# A Nanobody Against a DUF4248 Domain-Containing Protein from Bacteroidaceae

The target is a DUF4248 domain-containing protein from Bacteroidaceae; the sequence shown may be only one domain of it.

Target sequence: MKTEKEEAEEEPFVIRPYLKSELAHKYNPHLPLIYAMQKLRGWIRNNKELYDAMYSGGEGKNDHAYSSRQVRLIVKFLDEP

Starting nanobody: QVQLQESGGGLVQAGSSLRLACAATGSTISNYHMGWYRQAPGKQRGMVAIILSDGDTYYADSVKGRFTISRDNAKNTVYLQMNSLKPEDTATYYCHANDVSGGPRGGYFYEYWGQGTQVTVSS

The structures and binding outcomes described here were all computed by a prediction model; none was measured in a laboratory.

## p.Leu52Phe + p.Asp54Phe + p.Arg105Leu

Residues are numbered sequentially along each chain. This variant changed two positions in the binder's CDR2, Leu52 and Asp54, and one in CDR3, Arg105. It was predicted to bind more weakly than the starting design, which therefore remained the template. Neither the template nor the variant could be placed on the target with confidence, so no contact explains the result. Chemically, the mutations removed one negative and one positive charge and added two aromatic rings. Because they were made together, the drop cannot be assigned to any one of them.

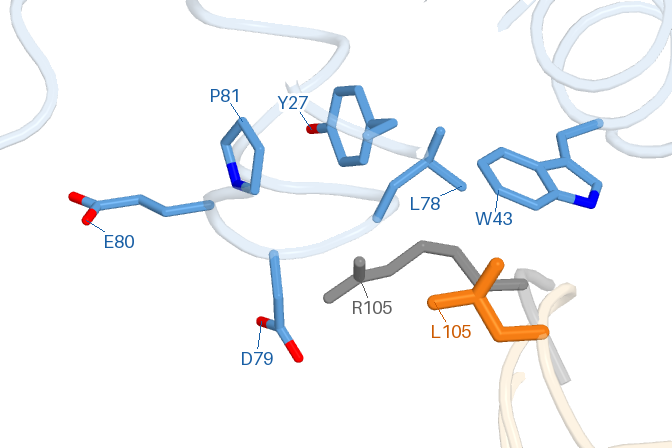
Close-up of p.Arg105Leu, with the old side chain in gray, the new one in orange and target residues Tyr27, Trp43, Leu78, Asp79, Glu80 and Pro81 in blue. Here and below, any dashes link polar atoms that lie close in one sampled model; the discussion ignores those that don't recur across predictions.

## p.Ile50Tyr

Here a single CDR2 residue of the binder, Ile50, became tyrosine, exchanging a compact aliphatic side chain for a larger aromatic one with a hydroxyl group. Predicted affinity decreased, and the template was kept. The complex was again not reliably placed before or after the change. Tyrosine's extra bulk may have been hard to accommodate, but no contact was available to test that idea.

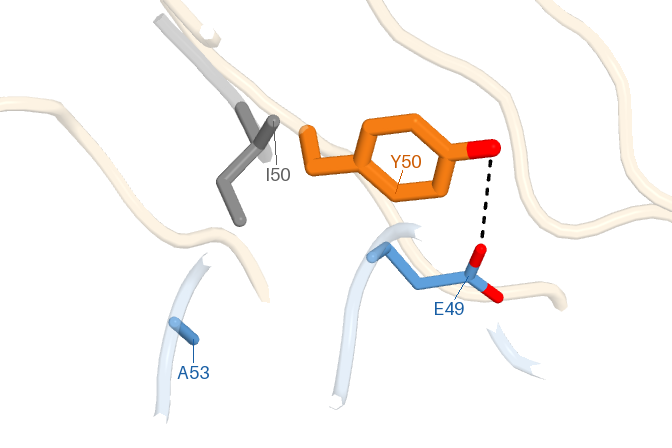
Close-up of p.Ile50Tyr near target residues Glu49 and Ala53.

## p.Tyr58Gly + p.Asn98Gln

One mutation fell in CDR2, where Tyr58 lost its whole side chain, and the other in CDR3, where Asn98 became glutamine, which carries the same amide group on a longer chain. The variant came out behind in the prediction, so the template did not change. With no dependable pose on either side of the comparison, the contacts cannot say why. Removing an aromatic side chain often costs binding surface, but the effect of glutamine was not separated from that of glycine.

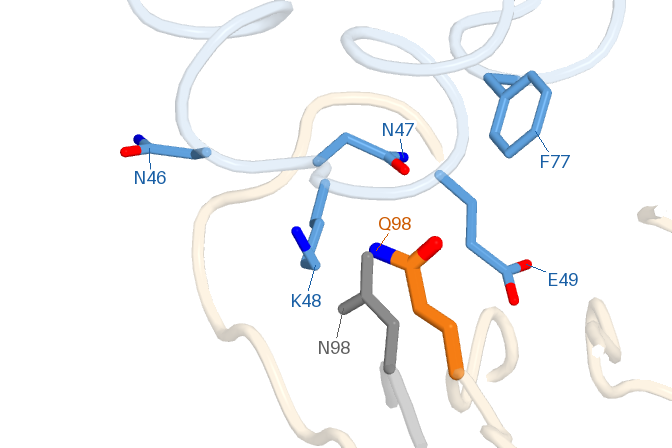
Close-up of p.Asn98Gln near target residues Asn46, Asn47, Lys48, Glu49 and Phe77.

## p.Gly35Glu + p.Ile50Leu + p.Tyr58Arg

This variant gave CDR1 residue Gly35 an acidic side chain, replaced Ile50 in CDR2 with its isomer leucine, and turned Tyr58, also in CDR2, into a positively charged arginine. Computed binding went down, and the template stayed as it was. No trustworthy contacts were available for any of the three positions. Two new charges and a reshaped aliphatic side chain arrived together, so the cause remains open.

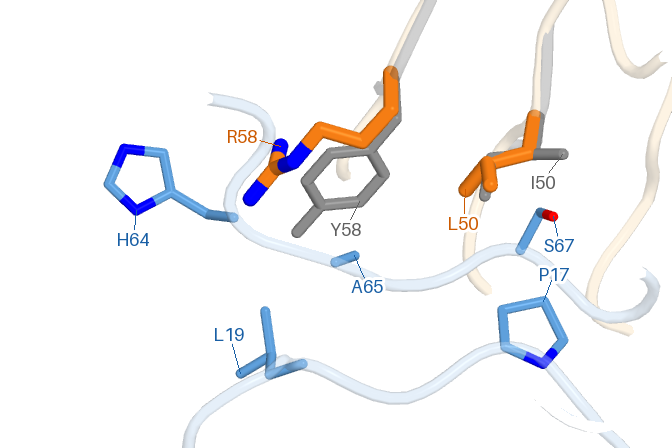
Close-up of p.Tyr58Arg and p.Ile50Leu, with the old binder laid onto the new pose, near target residues Pro17, Leu19, His64, Ala65 and Ser67.

## p.Leu52Ile + p.Tyr59Phe + p.Phe109Leu

Three hydrophobic or aromatic residues were exchanged for close relatives: Leu52 and Tyr59 in CDR2, and Phe109 in CDR3. The variant was predicted to bind more tightly and became the new template. The template before it had no reliable pose, whereas now some contacts could be read. The binder's Ile52 lay against the target's Phe77, Phe59 only grazed the target's Ser56, and Leu109 had no lasting contact. The contact between Ile52 and Phe77 is a plausible contributor, as both side chains are hydrophobic, but the three mutations were not tested apart.

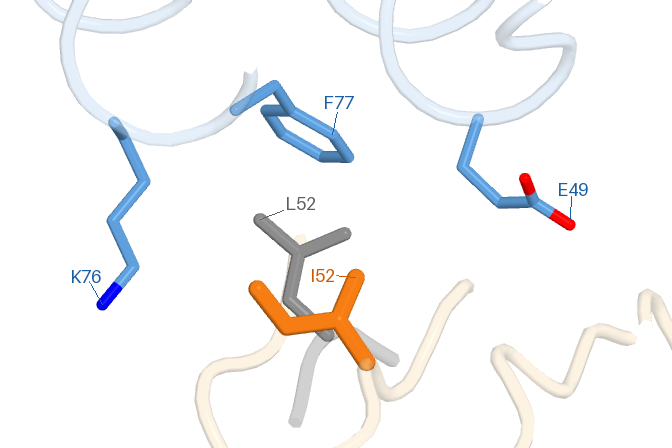
Close-up of p.Leu52Ile near target residues Glu49, Lys76 and Phe77.

## p.His33Trp + p.Ile52Asp

In CDR1, His33 became tryptophan; in CDR2, the newly introduced Ile52 became aspartate. This pair was predicted to boost binding by a large margin, and the variant was carried forward as the template.

His33 had touched only the target's Glu49. Trp33 spread across Asn47, Glu49, Leu50, Leu73, Lys76 and Phe77. Ile52 had rested on Phe77, while Asp52 moved to Lys76 and formed a salt bridge with it. Around them, the binder's Gly35 gained a backbone hydrogen bond to Glu49, and Ile50 settled against the target's Asp52 and Ala53. Three contacts were lost: Asp56 with Lys76, Tyr58 with Phe77, and Asn98 with Glu49. A broad aromatic surface and a charge opposite to that of Lys76 probably both suited this site, though the variant does not show how much each contributed.

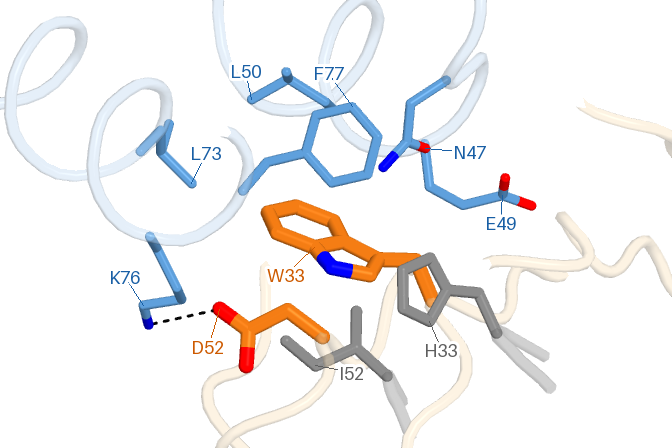
Close-up of p.His33Trp and p.Ile52Asp near target residues Asn47, Glu49, Leu50, Leu73, Lys76 and Phe77.

## p.Tyr108Asn

Tyr108, in CDR3, was replaced by the smaller, polar asparagine. Computed binding was essentially unchanged, and the template was retained. Tyr108 had made only a marginal contact with the target's Asn46, and Asn108 made no steady one. Nearby, the binder's Leu109 also lost its contacts with Asn47 and Phe77. The likely lesson is modest: a side chain that contributes little contact can be replaced at little cost.

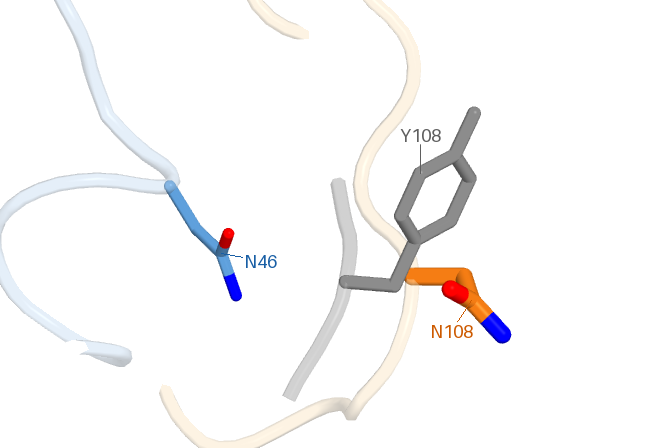
Close-up of p.Tyr108Asn near target residue Asn46.

## p.Phe59Met + p.Asn98Lys + p.Gly107Asp

This variant altered Phe59 in CDR2 along with Asn98 and Gly107 in CDR3. It was predicted to bind far more weakly, leaving the template in place. Before the change, Phe59 skimmed the target's Ser56, Asn98 sat against Asn47, and Gly107 made a backbone hydrogen bond to Asn46. Afterwards the binder could no longer be placed with confidence. Two of the mutations put charged side chains where the template had neutral ones, which may have disturbed the CDR3 contacts, but no single mutation can be blamed.

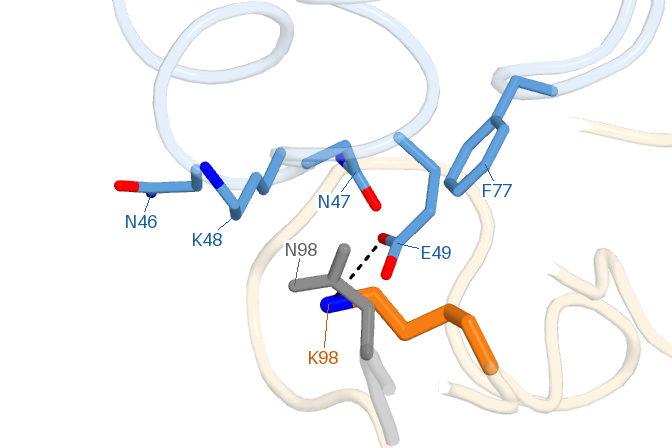
Close-up of p.Asn98Lys near target residues Asn46, Asn47, Lys48, Glu49 and Phe77.

## p.Ser53Lys

A short CDR2 side chain, Ser53, was exchanged for the long, positively charged lysine. The variant came out ahead in the prediction and became the template. Ser53 had made no steady contact with the target, whereas the side chain of Lys53 hydrogen-bonded to the backbone of the target's Lys76. The backbone hydrogen bond from Gly107 to Asn46 disappeared, yet the balance was still favorable. Lysine's greater length probably let it reach a backbone group that serine could not.

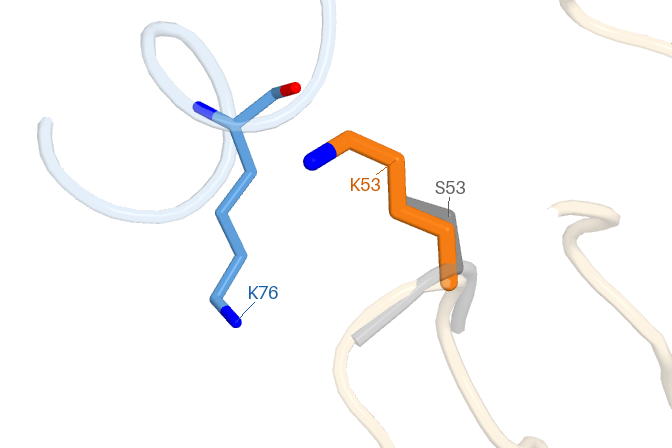
Close-up of p.Ser53Lys near target residue Lys76.

## p.Asp52Glu

In CDR2, Asp52 became glutamate, which keeps the negative charge but is one carbon longer. Predicted affinity decreased, and the template was not replaced. Both side chains touched the target's Lys76 and formed a salt bridge with it, so the loss of that contact is not the explanation. Changes appeared in CDR3 instead: Asn98 gave up its hydrogen bonds to Asn47 and Glu49 and gained one to the backbone of Lys48, while Gly107 regained its backbone hydrogen bond to Asn46. The extra length may have fitted less well, shifting neighboring contacts.

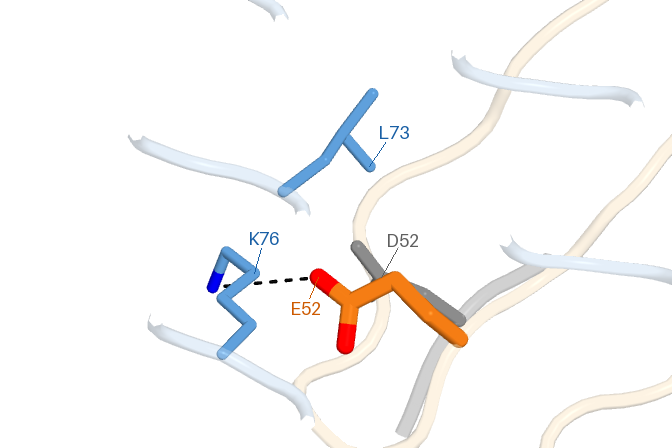
Close-up of p.Asp52Glu near target residues Leu73 and Lys76.

## p.Ile50Val + p.Asn98Glu

Ile50 in CDR2 was trimmed to valine, and Asn98 in CDR3 was made acidic. This combination was predicted to diminish binding severely, so the template was kept. In the template, Ile50 rested on the target's Glu49, Asp52 and Ala53, while Asn98 lay against Asn47 and hydrogen-bonded to it and to Glu49. The variant adopted a different pose, with Val50 against Tyr35 and Glu98 in a salt bridge with Lys39. An acidic side chain beside the target's Glu49 would be expected to be repelled, which may have favored the move, but the contribution of valine was not isolated.

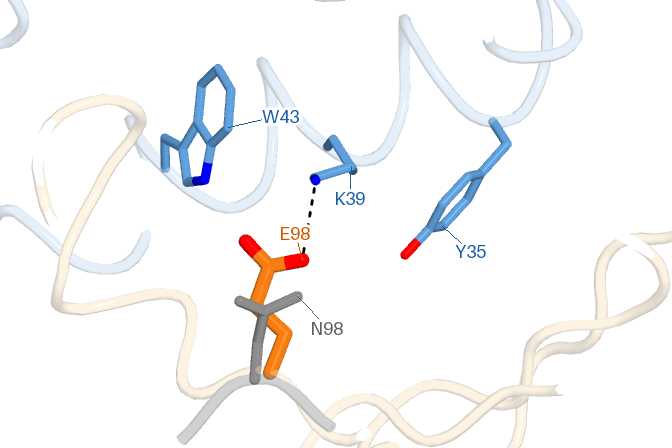
Close-up of p.Asn98Glu, with the old binder laid onto the new pose, near target residues Tyr35, Lys39 and Trp43.

## p.Trp33Phe + p.Ile50Lys + p.Asn98Phe

One residue changed in each CDR: Trp33 to a smaller aromatic, Ile50 to a charged lysine, and Asn98 to a hydrophobic phenylalanine. Computed binding went down sharply, and the template remained unchanged. The template's Trp33 covered Glu49, Leu50, Leu73, Lys76 and Phe77 on the target, Ile50 filled in against Glu49, Asp52 and Ala53, and Asn98 hydrogen-bonded to Asn47 and Glu49. None of these contacts could be reliably recovered in the variant. Phenylalanine's side chain cannot hydrogen-bond as asparagine's does, which is one probable cost among three untested separately.

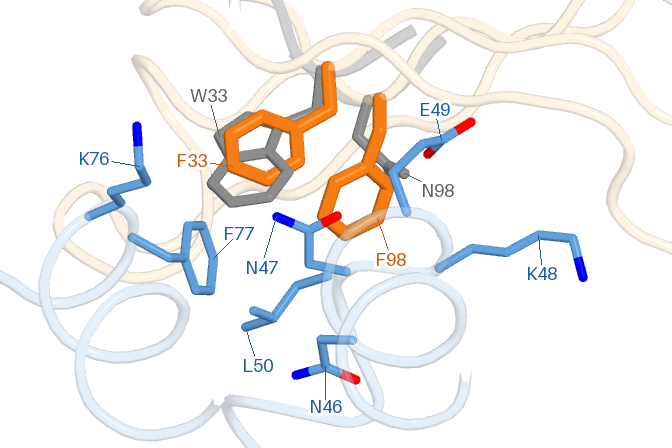
Close-up of p.Trp33Phe and p.Asn98Phe, with the variant laid onto the earlier design's pose, near target residues Asn46, Asn47, Lys48, Glu49, Leu50, Lys76 and Phe77.

## p.Asp52Tyr

This single CDR2 mutation replaced the acidic Asp52 with a bulky, uncharged tyrosine. The variant was predicted to bind far more weakly, and the template stood. Asp52 had lain against the target's Lys76 in a salt bridge; with Tyr52, no dependable pose remained. Since nothing else was altered, the predicted loss belongs to this substitution, probably because tyrosine cannot supply the negative charge that pairs with Lys76.

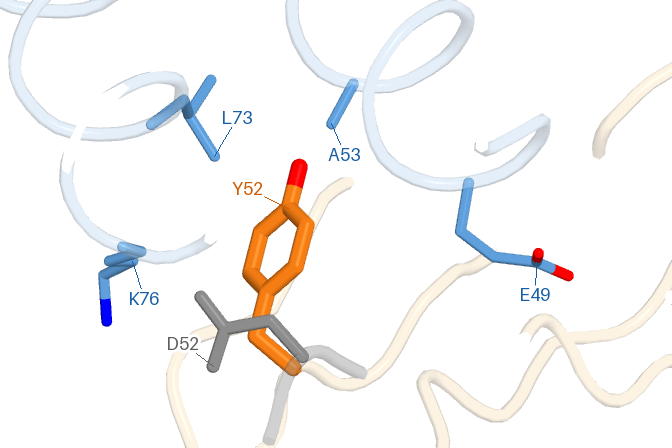
Close-up of p.Asp52Tyr, with the variant laid onto the earlier design's pose, near target residues Glu49, Ala53, Leu73 and Lys76.

## p.Phe59Tyr + p.Val100Asn + p.Pro104Arg

Phe59 in CDR2 gained a hydroxyl group, while in CDR3 Val100 became polar and Pro104 became a long, charged arginine. Predicted affinity was about the same, and the template was kept. Tyr59 still only brushed Ser56, and Asn100 stayed against Phe77 as Val100 had. Pro104 had touched Phe77 and Leu78. Arg104 kept the Phe77 contact, hydrogen-bonded to that residue's backbone and formed a salt bridge with Asp79, while the neighboring Arg105 picked up contact with Leu78. The added polar contacts brought no predicted net gain, and the contacts alone do not show why.

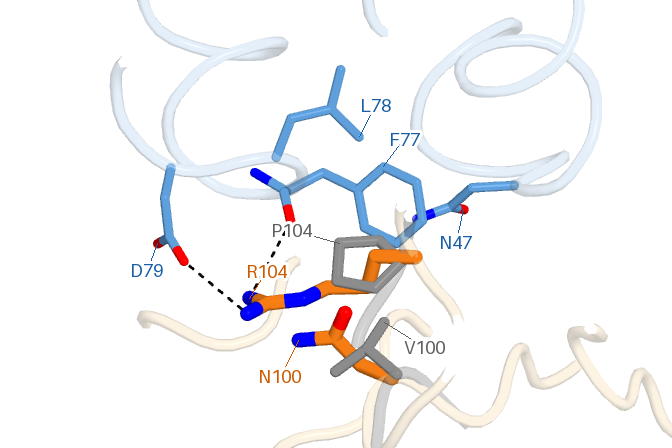
Close-up of p.Pro104Arg and p.Val100Asn near target residues Asn47, Phe77, Leu78 and Asp79.

## p.Phe59Thr + p.His96Lys + p.Leu109Ser

Phe59 in CDR2 became the smaller threonine; in CDR3, His96 became lysine and Leu109 became serine. The variant came out far behind in the prediction, and the template did not change. His96 had rested on the target's Lys48 and Glu49 and hydrogen-bonded to Glu49, and Leu109 had lain against Asn46 and Phe77, while Phe59 made only slight contact with Ser56. The variant had no reliable pose. Serine is too small and polar to replace leucine's hydrophobic contact, a likely part of the loss, though the other two mutations may also have mattered.

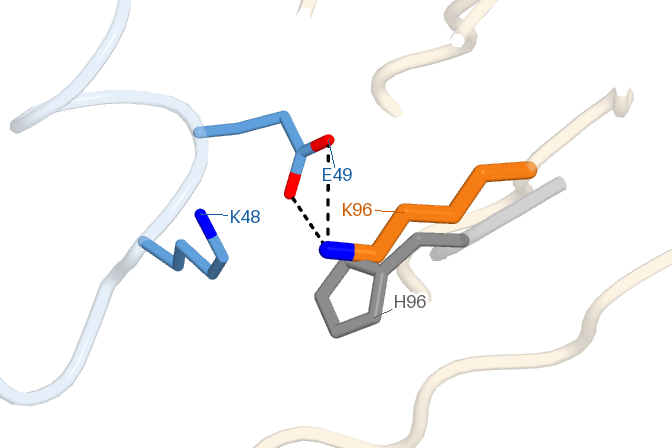
Close-up of p.His96Lys near target residues Lys48 and Glu49.

## p.Trp33His + p.Leu109Phe

Both mutations restored residues of the starting design: histidine at position 33 in CDR1 and phenylalanine at position 109 in CDR3. Together they were predicted to diminish binding greatly, so the template was retained. His33 touched only Glu49 and Phe77, losing Trp33's contacts with Leu50, Leu73 and Lys76. Phe109 kept Asn46 but lost Phe77. The backbone hydrogen bond from Gly35 to Glu49 vanished, as did Ile50's contacts with the target's Asp52 and Ala53. Asp56, Tyr58 and Asn98 gained contacts with Lys76, Phe77 and Glu49, respectively, without making up the difference. Histidine's smaller surface probably explains part of the loss, but the change at position 109 came with it.

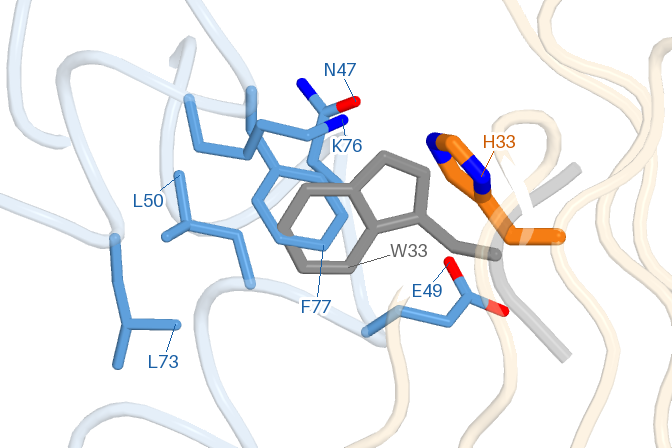
Close-up of p.Trp33His near target residues Asn47, Glu49, Leu50, Leu73, Lys76 and Phe77.

## The final design

The best design overall was the template established by p.Ser53Lys. Relative to the start, it carries p.His33Trp, p.Leu52Asp, p.Ser53Lys, p.Tyr59Phe and p.Phe109Leu. It is predicted to bind far more tightly than the starting design, with a confidently placed interface.

Final nanobody: QVQLQESGGGLVQAGSSLRLACAATGSTISNYWMGWYRQAPGKQRGMVAIIDKDGDTYFADSVKGRFTISRDNAKNTVYLQMNSLKPEDTATYYCHANDVSGGPRGGYLYEYWGQGTQVTVSS

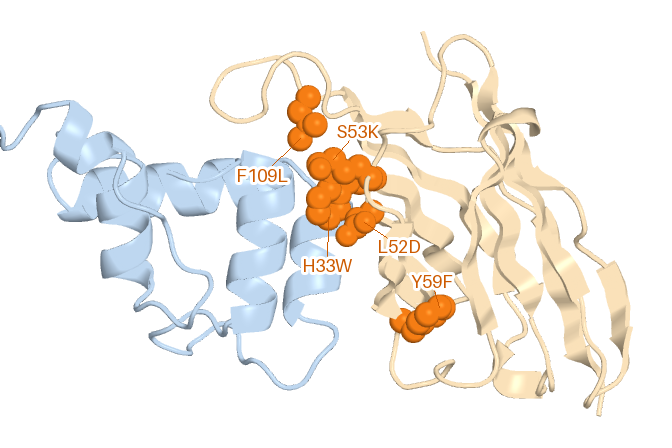
The whole final complex, with the target in pale blue, the binder in pale orange and the side chains that differ from the start as orange spheres.

## What this target wants from a binder

The predictions favor a broad aromatic residue at position 33, where tryptophan covers Glu49, Leu50, Leu73, Lys76 and Phe77 of the target. Phenylalanine and histidine both appeared in much weaker variants, though always with other mutations.

Around the target's Lys76, they favor negative charge of the right length. Aspartate at position 52 has the clearest support: glutamate alone was worse and tyrosine alone far worse. Asp54 and Asp56 also form salt bridges with Lys76 in the final model. At position 53, a long side chain that can hydrogen-bond, such as lysine, is preferred to serine.

Isoleucine suits position 50, against Glu49, Asp52 and Ala53. Tyrosine alone was worse there, and leucine, valine and lysine appeared only in weaker combinations. Asparagine at 98 hydrogen-bonds to Asn47 and Glu49; glutamine, lysine, glutamate and phenylalanine all accompanied losses, none tested alone. His96, which contacts Lys48 and Glu49, and Leu109, which contacts Asn46 and Phe77, also seem worth keeping, with the same reservation. So does Arg105, whose side chain hydrogen-bonds to the backbone of Leu78 and Glu80.

Other places look more forgiving. Asparagine replaced Tyr108 with little predicted effect, and the joint changes to Tyr59, Asn100 and Arg104 were neutral. What the predictions advise against is removing the negative charge at 52, shrinking the aromatic surface at 33, or changing several core contacts at once.